Nanobody variants against antitermination protein Q

The target is antitermination protein Q from Xenorhabdus: MRDIQQVLVRWGGWSSNLTNVGWSPIAAGFSGLLPANGDNRLTCSDEDGLIVDLCVARLQAIGQSEELEYLQQHYIRGRSKREIARDAYVSESLVRHRMQVAESFIAGCLDMLGIQLDMDVSVKKQSIRR

The starting nanobody, numbered sequentially along its chain, is: EVQLLESGGGEVQPGGSLRLSCAASGFLFHLTAMSWYRQAPGKQREWVSTIYPLGETEYAESVKGRFTISRDNAKNTLYLQMSSLRAEDTAVYYCATTGRAFPFPGDPEPDYWGQGTLVTVKP

In silico complex, binder last:
Amino acid sequence: MRDIQQVLVRWGGWSSNLTNVGWSPIAAGFSGLLPANGDNRLTCSDEDGLIVDLCVARLQAIGQSEELEYLQQHYIRGRSKREIARDAYVSESLVRHRMQVAESFIAGCLDMLGIQLDMDVSVKKQSIRR
Amino acid sequence: EVQLLESGGGEVQPGGSLRLSCAASGFLFHLTAMSWYRQAPGKQREWVSTIYPLGETEYAESVKGRFTISRDNAKNTLYLQMSSLRAEDTAVYYCATTGRAFPFPGDPEPDYWGQGTLVTVKP
């Protein structure tokens, strides 16, 4: 039901903001008031971010640390799949495949939890166009 | 803002028991992994235990079987039940979090720390 890529885009923005906003001594009192990097990245609520964070981290628990690294590079750090493949000395096709497997795994984890997300209104799959 | 306040420290005889508490506020406690750390005099701070949002727990080898981490999400409180205490358990104990539900392997130390509570086990 959810578009898992749209979920992970927002999780990535949320995760990136934790690093920039919550841990900056100068901006401690202005969390979320000014974009630290001028980035218009989609994000999500803290509750949604934490729920997705839990599911993404399960990749480590099942020994899929390579797939976890690719998700972090793409969704948190904004690297293209082509750049990831170059840096890892593998084909772009392999990166795409491993990311698709990881994305499906996370979607399954979210479904198993049975939790409604605040972002659900924005990430439900579209009806067939036509 | 994240606030963490430890309590329950004190002096105890060897073999005794003590329960530490950490009152938490300013974040979604029930969705956040929470940890205890300790620092003995003249030593580096060391990880003791972590409890995850779904209740899974982890312990340092030095405390397994003697310490039990738990949480009360209704009270936003983290606990450490310590038993069979030894002189080497003497330390300042800290409540800490990264703000994530599951810190990634290799992540840096937690960004948020309490002020600590002293536990002294008499020789």
């Amino acid at each position: 039901m959810r578009d898992i890529q749209q979920v992970l885009v927002r999780w990535g923005g949320w995760s990136s903001n934790l690093t920039n906003v919550g841990w900056s001594p100068i901006a401690a009192g202005f969390s979320g008031l000014l974009p630290a990097n001028g980035d218009n990245r989609l994000t999500c609520s803290d509750e949604d971010g934490l729920i997705v964070d839990l599911c993404v981290a399960r990749l480590q628990a099942i020994g899929q640390s390579e797939e976890l690294e690719y998700l972090q590079q793409h969704y948190i750090r904004g690297r293209s799949k082509r750049e990831i493949a170059r840096d890892a000395y593998v084909s772009e096709s392999l990166v795409r495949h491993r990311m698709q497997v990881a994305e499906s795994f996370i979607a399954g984890c979210l479904d198993m939890l049975g939790i409604q997300l605040d972002m659900d209104v924005s990430v439900k799959k579209q009806s067939i166009r036509r | 803002e994240v606030q963490l306040l430890e309590s329950g420290g004190g002096e105890v005889q060897p073999g005794g028991s003590l329960r530490l508490s950490c009152a938490a506020s300013g974040f979604l406690f029930h969705l956040t992994a929470m940890s205890w750390y300790r620092q003995a005099p003249g030593k580096q701070r060391e990880w003791v235990s972590t409890i995850y949002p779904l209740g899974e727990t982890e312990y340092a080898e030095s405390v397994k079987g003697r310490f039990t981490i738990s949480r009360d999400n209704a009270k936003n409180t983290l606990y450490l039940q310590m038993s069979s205490l030894r002189a080497e358990d003497t330390a300042v104990y800290y409540c800490a979090t990264t703000g994530r539900a599951f810190p990634f392997p290799g992540d840096p130390e937690p960004d948020y720390w309490g002020q600590g509570t002293l536990v002294t086990v008499k020789p």

Every structure and outcome here comes from prediction, and none has been measured.

What happens when the starting binder receives L31A+G99L? The pair is predicted to be damaging and is dropped. In the baseline, Leu31 of CDR1 rests against the target's Glu47 and Leu50, while Gly99 of CDR3 only grazes target Leu18 and Leu50. The candidate cannot be placed reliably on the target, and this comparison cannot separate the two changes.

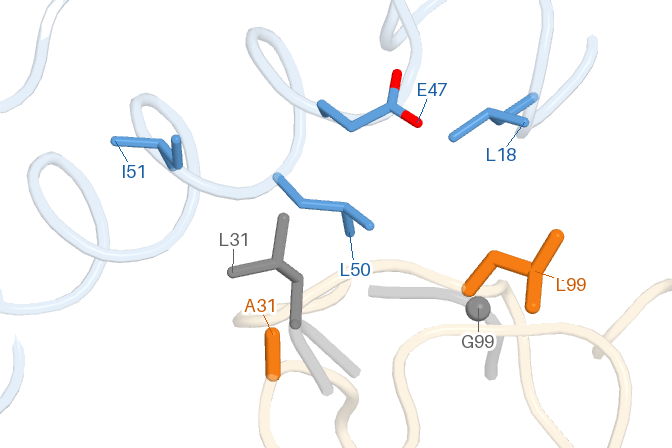
L31A+G99L is shown with old side chains in gray, new ones in orange, and target Leu18, Glu47, Leu50 and Ile51 in blue. The close-ups each come from a single predicted structure, whose polar contacts are dashed; the discussion ignores those that don't recur across predictions.

How does L31G fare alone? It too is predicted to be damaging, so Leu31 stays. Glycine removes the side chain that meets target Glu47 and Leu50, and no convincing complex emerges. Leucine's nonpolar bulk probably helps seat CDR1, although glycine may also loosen the loop.

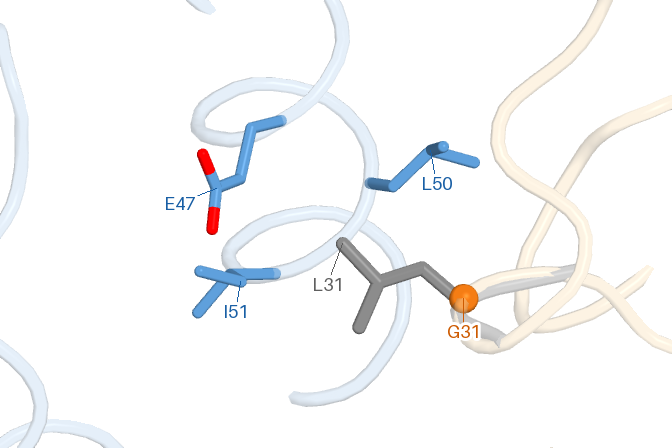
L31G is overlaid on the baseline's pose beside target Glu47, Leu50 and Ile51.

What does G99R do? The change is predicted to be advantageous and enters the baseline. Where glycine hardly reaches the target, Arg99 lies along its Leu18 and forms a salt bridge with its Asp46. A long hydrocarbon stem ending in a positive charge suits these neighbors, and the gain apparently outweighs a lost contact between binder Tyr112 and target Trp23.

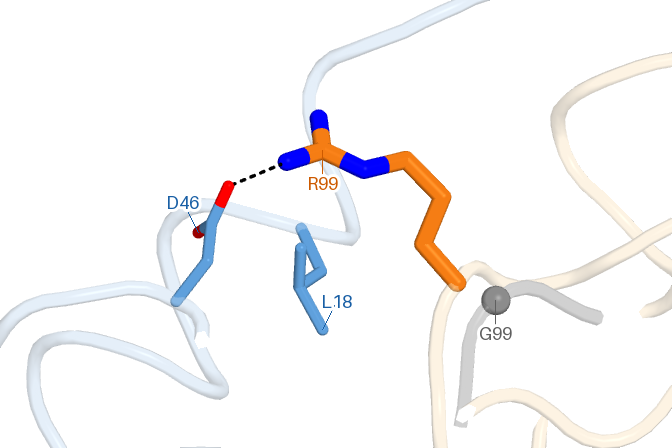
G99R appears with target Leu18 and Asp46.

With Arg99 in place, what follows from D111L in CDR3? This candidate is predicted to be advantageous and becomes the baseline. Asp111 only brushes target Leu18, Thr19 and Val21, whereas Leu111 settles against Thr19. That uncharged patch offers a carboxylate no ionic partner, which may explain the preference for leucine.

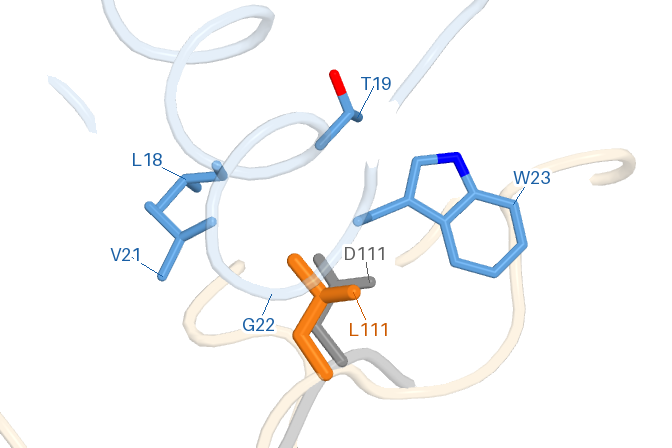
D111L is drawn among target Leu18, Thr19, Val21, Gly22 and Trp23.

How does L111H compare? Histidine is predicted to be tolerated, with no clear difference, and the baseline keeps leucine. Either residue contacts target Thr19, and the candidate adds a contact between binder Leu31 and target Glu47. Removing aspartate may thus matter more than having leucine in particular.

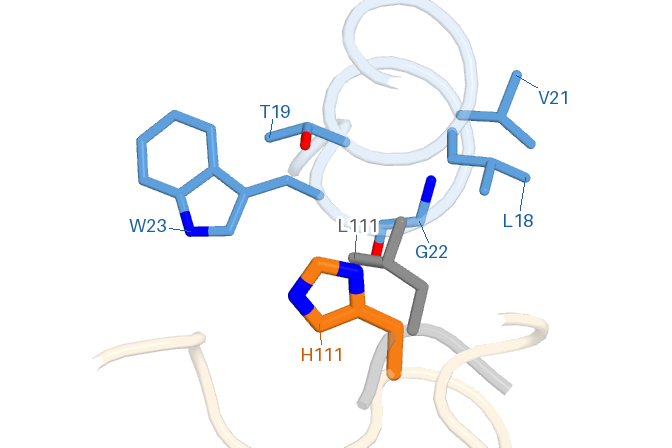
L111H is shown near target Leu18, Thr19, Val21, Gly22 and Trp23.

What is the effect of L28W in CDR1? It is predicted to be severely damaging and is discarded. Tryptophan meets the same target residues as leucine: Asp46, Glu47 and Leu50. Elsewhere, binder Arg99 loses target Leu18 and binder Pro105 loses target Gln60, although the binder's Leu54 now touches the target's Leu54. The bulky ring may shift the nanobody at CDR3's expense.

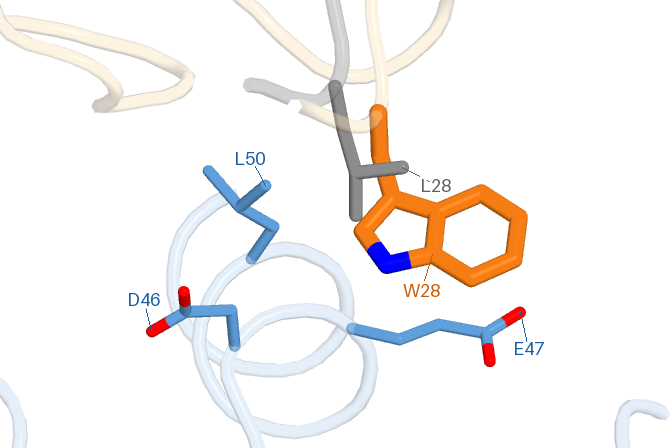
L28W faces target Asp46, Glu47 and Leu50.

Where does P108I leave the design? The prediction is that this CDR3 change is damaging, so proline remains. Both side chains lean on target Thr19. Binder Arg100 gains contact with target Trp14, but binder Pro105 parts from target Gln60. Proline restricts the backbone, so its value here may lie in shaping the loop.

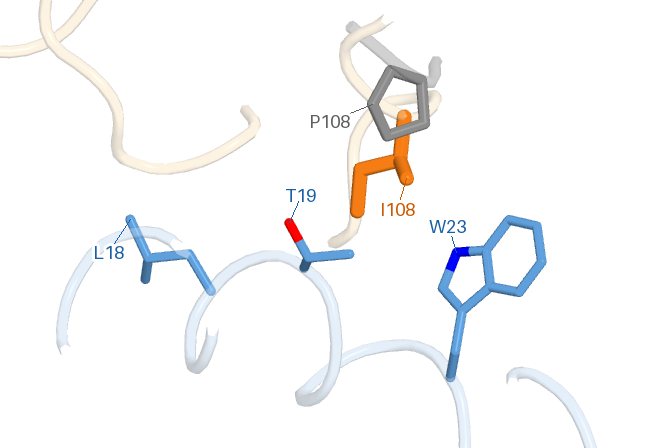
P108I appears beside target Leu18, Thr19 and Trp23.

What comes of L28P+F102M? Together they are predicted to be advantageous, and both are carried forward. Pro28 keeps leucine's contacts with target Asp46, Glu47 and Leu50. In CDR3, flexible Met102 reaches target Leu54 as well as the Ala57 that phenylalanine touches. Binder Leu31, Ala101 and Phe104 also gain contacts with target Glu47, Leu50 and Asp53, respectively. The fit seems closer overall, but this candidate alone credits neither change.

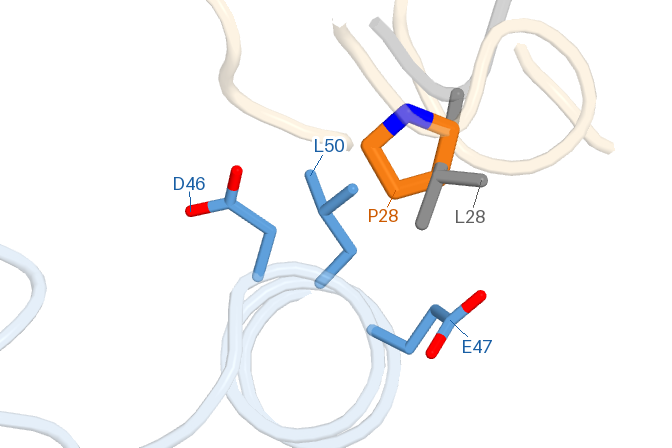
L28P is drawn with target Asp46, Glu47 and Leu50.

How does the binder respond to R100K in CDR3? Though it keeps the charge, the change is predicted to be strongly damaging, and Arg100 is retained. Lysine preserves the hydrogen bond to target Ser15 and the salt bridge to target Asp53, but lies against Asp53 instead of Leu18. Binder Ala101, Met102 and Phe104 lose their respective contacts with target Leu50, Leu54 and Asp53. Arginine's longer reach and flat guanidinium group plausibly position this whole stretch.

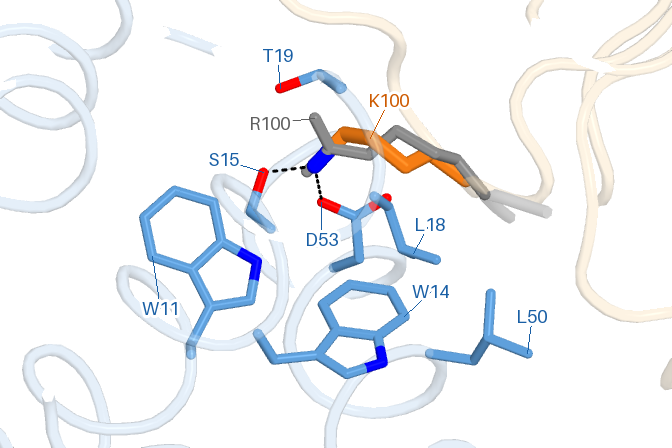
R100K is surrounded by target residues including Trp14, Ser15, Leu18 and Asp53.

What about M102Y+F104L? The combination is predicted to be tolerated, roughly level with the baseline, which stays as it is. Tyr102 covers target Leu54 and Ala57 as methionine does. Leu104 keeps target Trp11, Leu68 and Gln72 while giving up Asp53, Val56 and Ala57. A smaller hydrophobic residue may suffice there, though the changes could also offset each other.

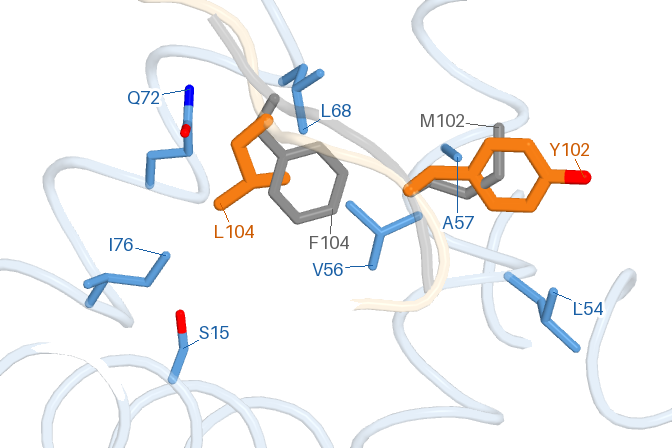
M102Y+F104L is shown with target residues including Leu54, Ala57, Leu68 and Gln72.

What results from P28L, with Met102 still present? The reversal is predicted to be damaging, so Pro28 stays. Contacts with target Asp46, Glu47 and Leu50 persist, yet binder Ala101 loses target Leu50 and binder Phe104 loses target Asp53. This isolates a contribution from proline, perhaps because a compact, rigid residue in CDR1 lets CDR3 sit closer.

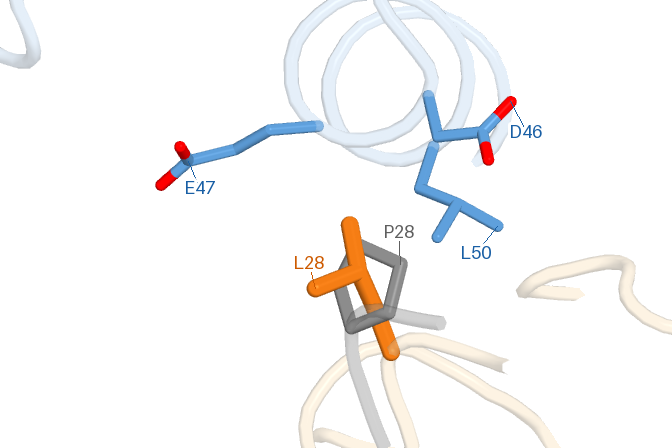
P28L sits beside target Asp46, Glu47 and Leu50.

How does L31I+F104N turn out? This candidate is predicted to be very damaging and is set aside. The baseline's Leu31 touches target Glu47 and Leu50, and its Phe104 nestles among target Trp11, Asp53, Val56, Ala57, Leu68 and Gln72. The new complex is too uncertain to read. Small, polar asparagine seems ill suited to that largely nonpolar site, but isoleucine's different branching could share the blame.

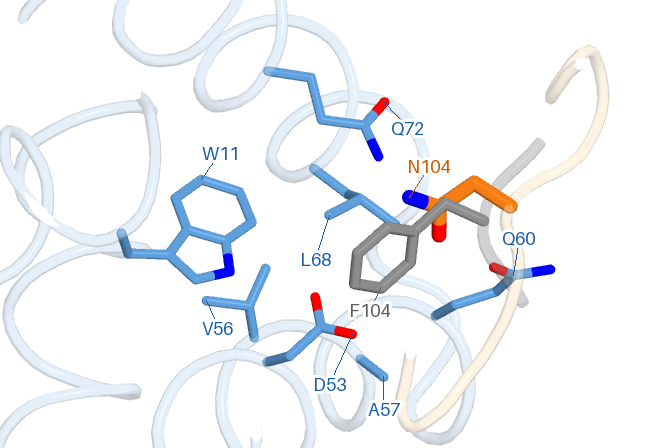
F104N appears among target residues including Trp11, Val56, Leu68 and Gln72.

What does P103T bring to CDR3? Threonine is predicted to be damaging here and is not kept. Either residue merely skims target Gln60, but with threonine, binder Phe104 loses target Trp11 and Asp53, and binder Pro105 loses Gln60, while binder Arg100 picks up target Trp14. Pro103 probably serves to hold its neighbors in position.

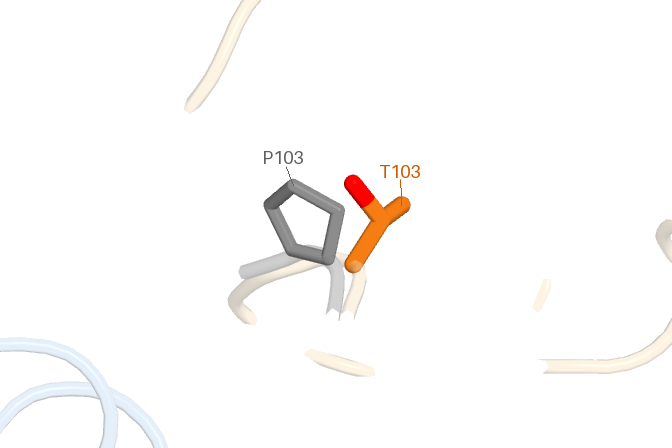
P103T is shown with no target residue close enough to draw.

How does M102R+E109R perform? These CDR3 changes are predicted to be advantageous, and both join the baseline. Arg102 keeps methionine's contact with target Ala57 but not Leu54, and neither residue at 109 engages the target consistently. Binder Phe104 gains target Ile76 but loses Asp53, while binder Pro53 and Ala101 lose target Leu54 and Leu50, respectively. The contacts do not explain the improvement. Added positive charge might complement the site's acidic residues, but neither change can be credited separately.

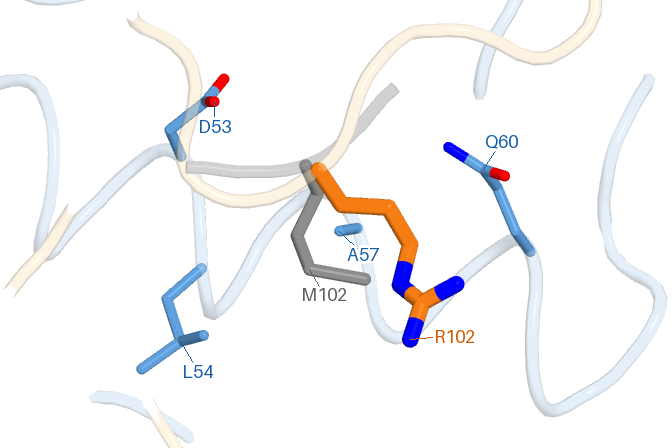
M102R is drawn near target Asp53, Leu54, Ala57 and Gln60.

What is the outcome of P28H+P105T? The pair is predicted to be highly damaging, and both prolines stay. In the baseline, Pro28 sits against target Asp46, Glu47 and Leu50, and Pro105 against target Gln60 and Leu68. The candidate has no dependable bound arrangement. Lost packing or rigidity in either loop could be responsible.

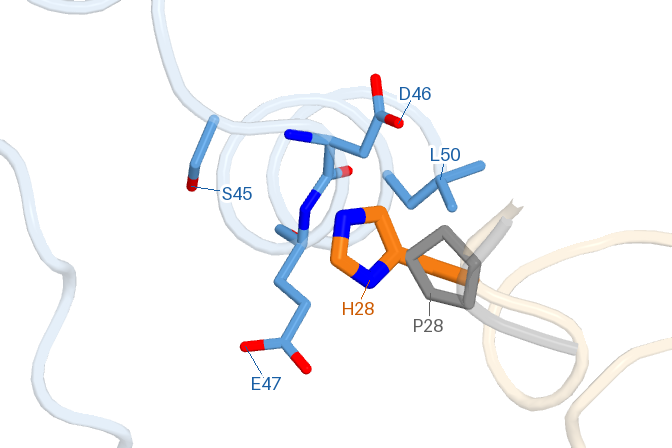
P28H is overlaid on the baseline's pose beside target Ser45, Asp46, Glu47 and Leu50.

What does R102F do while Arg109 remains? It is predicted to be sharply damaging, so the baseline holds. Both side chains touch target Ala57, but binder Phe104 loses target Ile76. Arginine is thus favored over phenylalanine in this background, possibly through charge or the seating of Phe104. The contacts hardly account for so large a drop, and the tolerated Tyr102 candidate cautions against blaming aromatic rings generally.

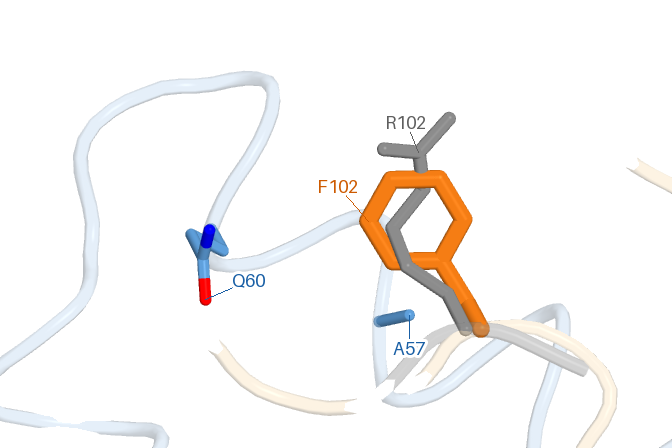
R102F appears with target Ala57 and Gln60.

The best design overall, predicted to be far better than the start, carries L28P+G99R+F102R+E109R+D111L: EVQLLESGGGEVQPGGSLRLSCAASGFPFHLTAMSWYRQAPGKQREWVSTIYPLGETEYAESVKGRFTISRDNAKNTLYLQMSSLRAEDTAVYYCATTRRARPFPGDPRPLYWGQGTLVTVKP

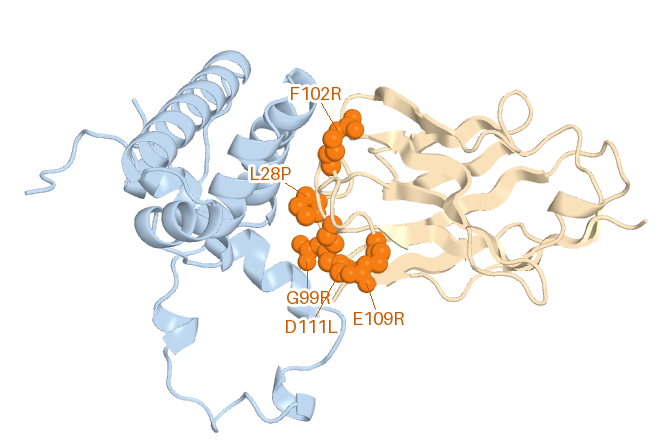
The whole final complex shows the target in pale blue and the binder in pale orange, with side chains that differ from the start as orange spheres.

The predictions favor a binder that meets this target's helical acidic residues with arginines: Arg99 for target Asp46, and Arg100 for target Asp53 and nearby Ser15, supported by a backbone hydrogen bond from binder Ala101 to Asp53. Around these they favor nonpolar packing, with Pro28 and Leu31 over target Glu47 and Leu50, and a hydrophobic residue such as Phe104 against target Trp11, Leu68, Gln72 and Ile76. On the binder, they also prefer leucine or histidine to aspartate at 111, arginines at 102 and 109 taken together, and prolines retained at 103, 108 and, less certainly, 105.

They disfavor tryptophan at binder position 28, glycine at 31, lysine at 100 and a return to phenylalanine at 102. Several damaging changes keep their own contacts while others slip elsewhere, so each change is best judged across the whole interface.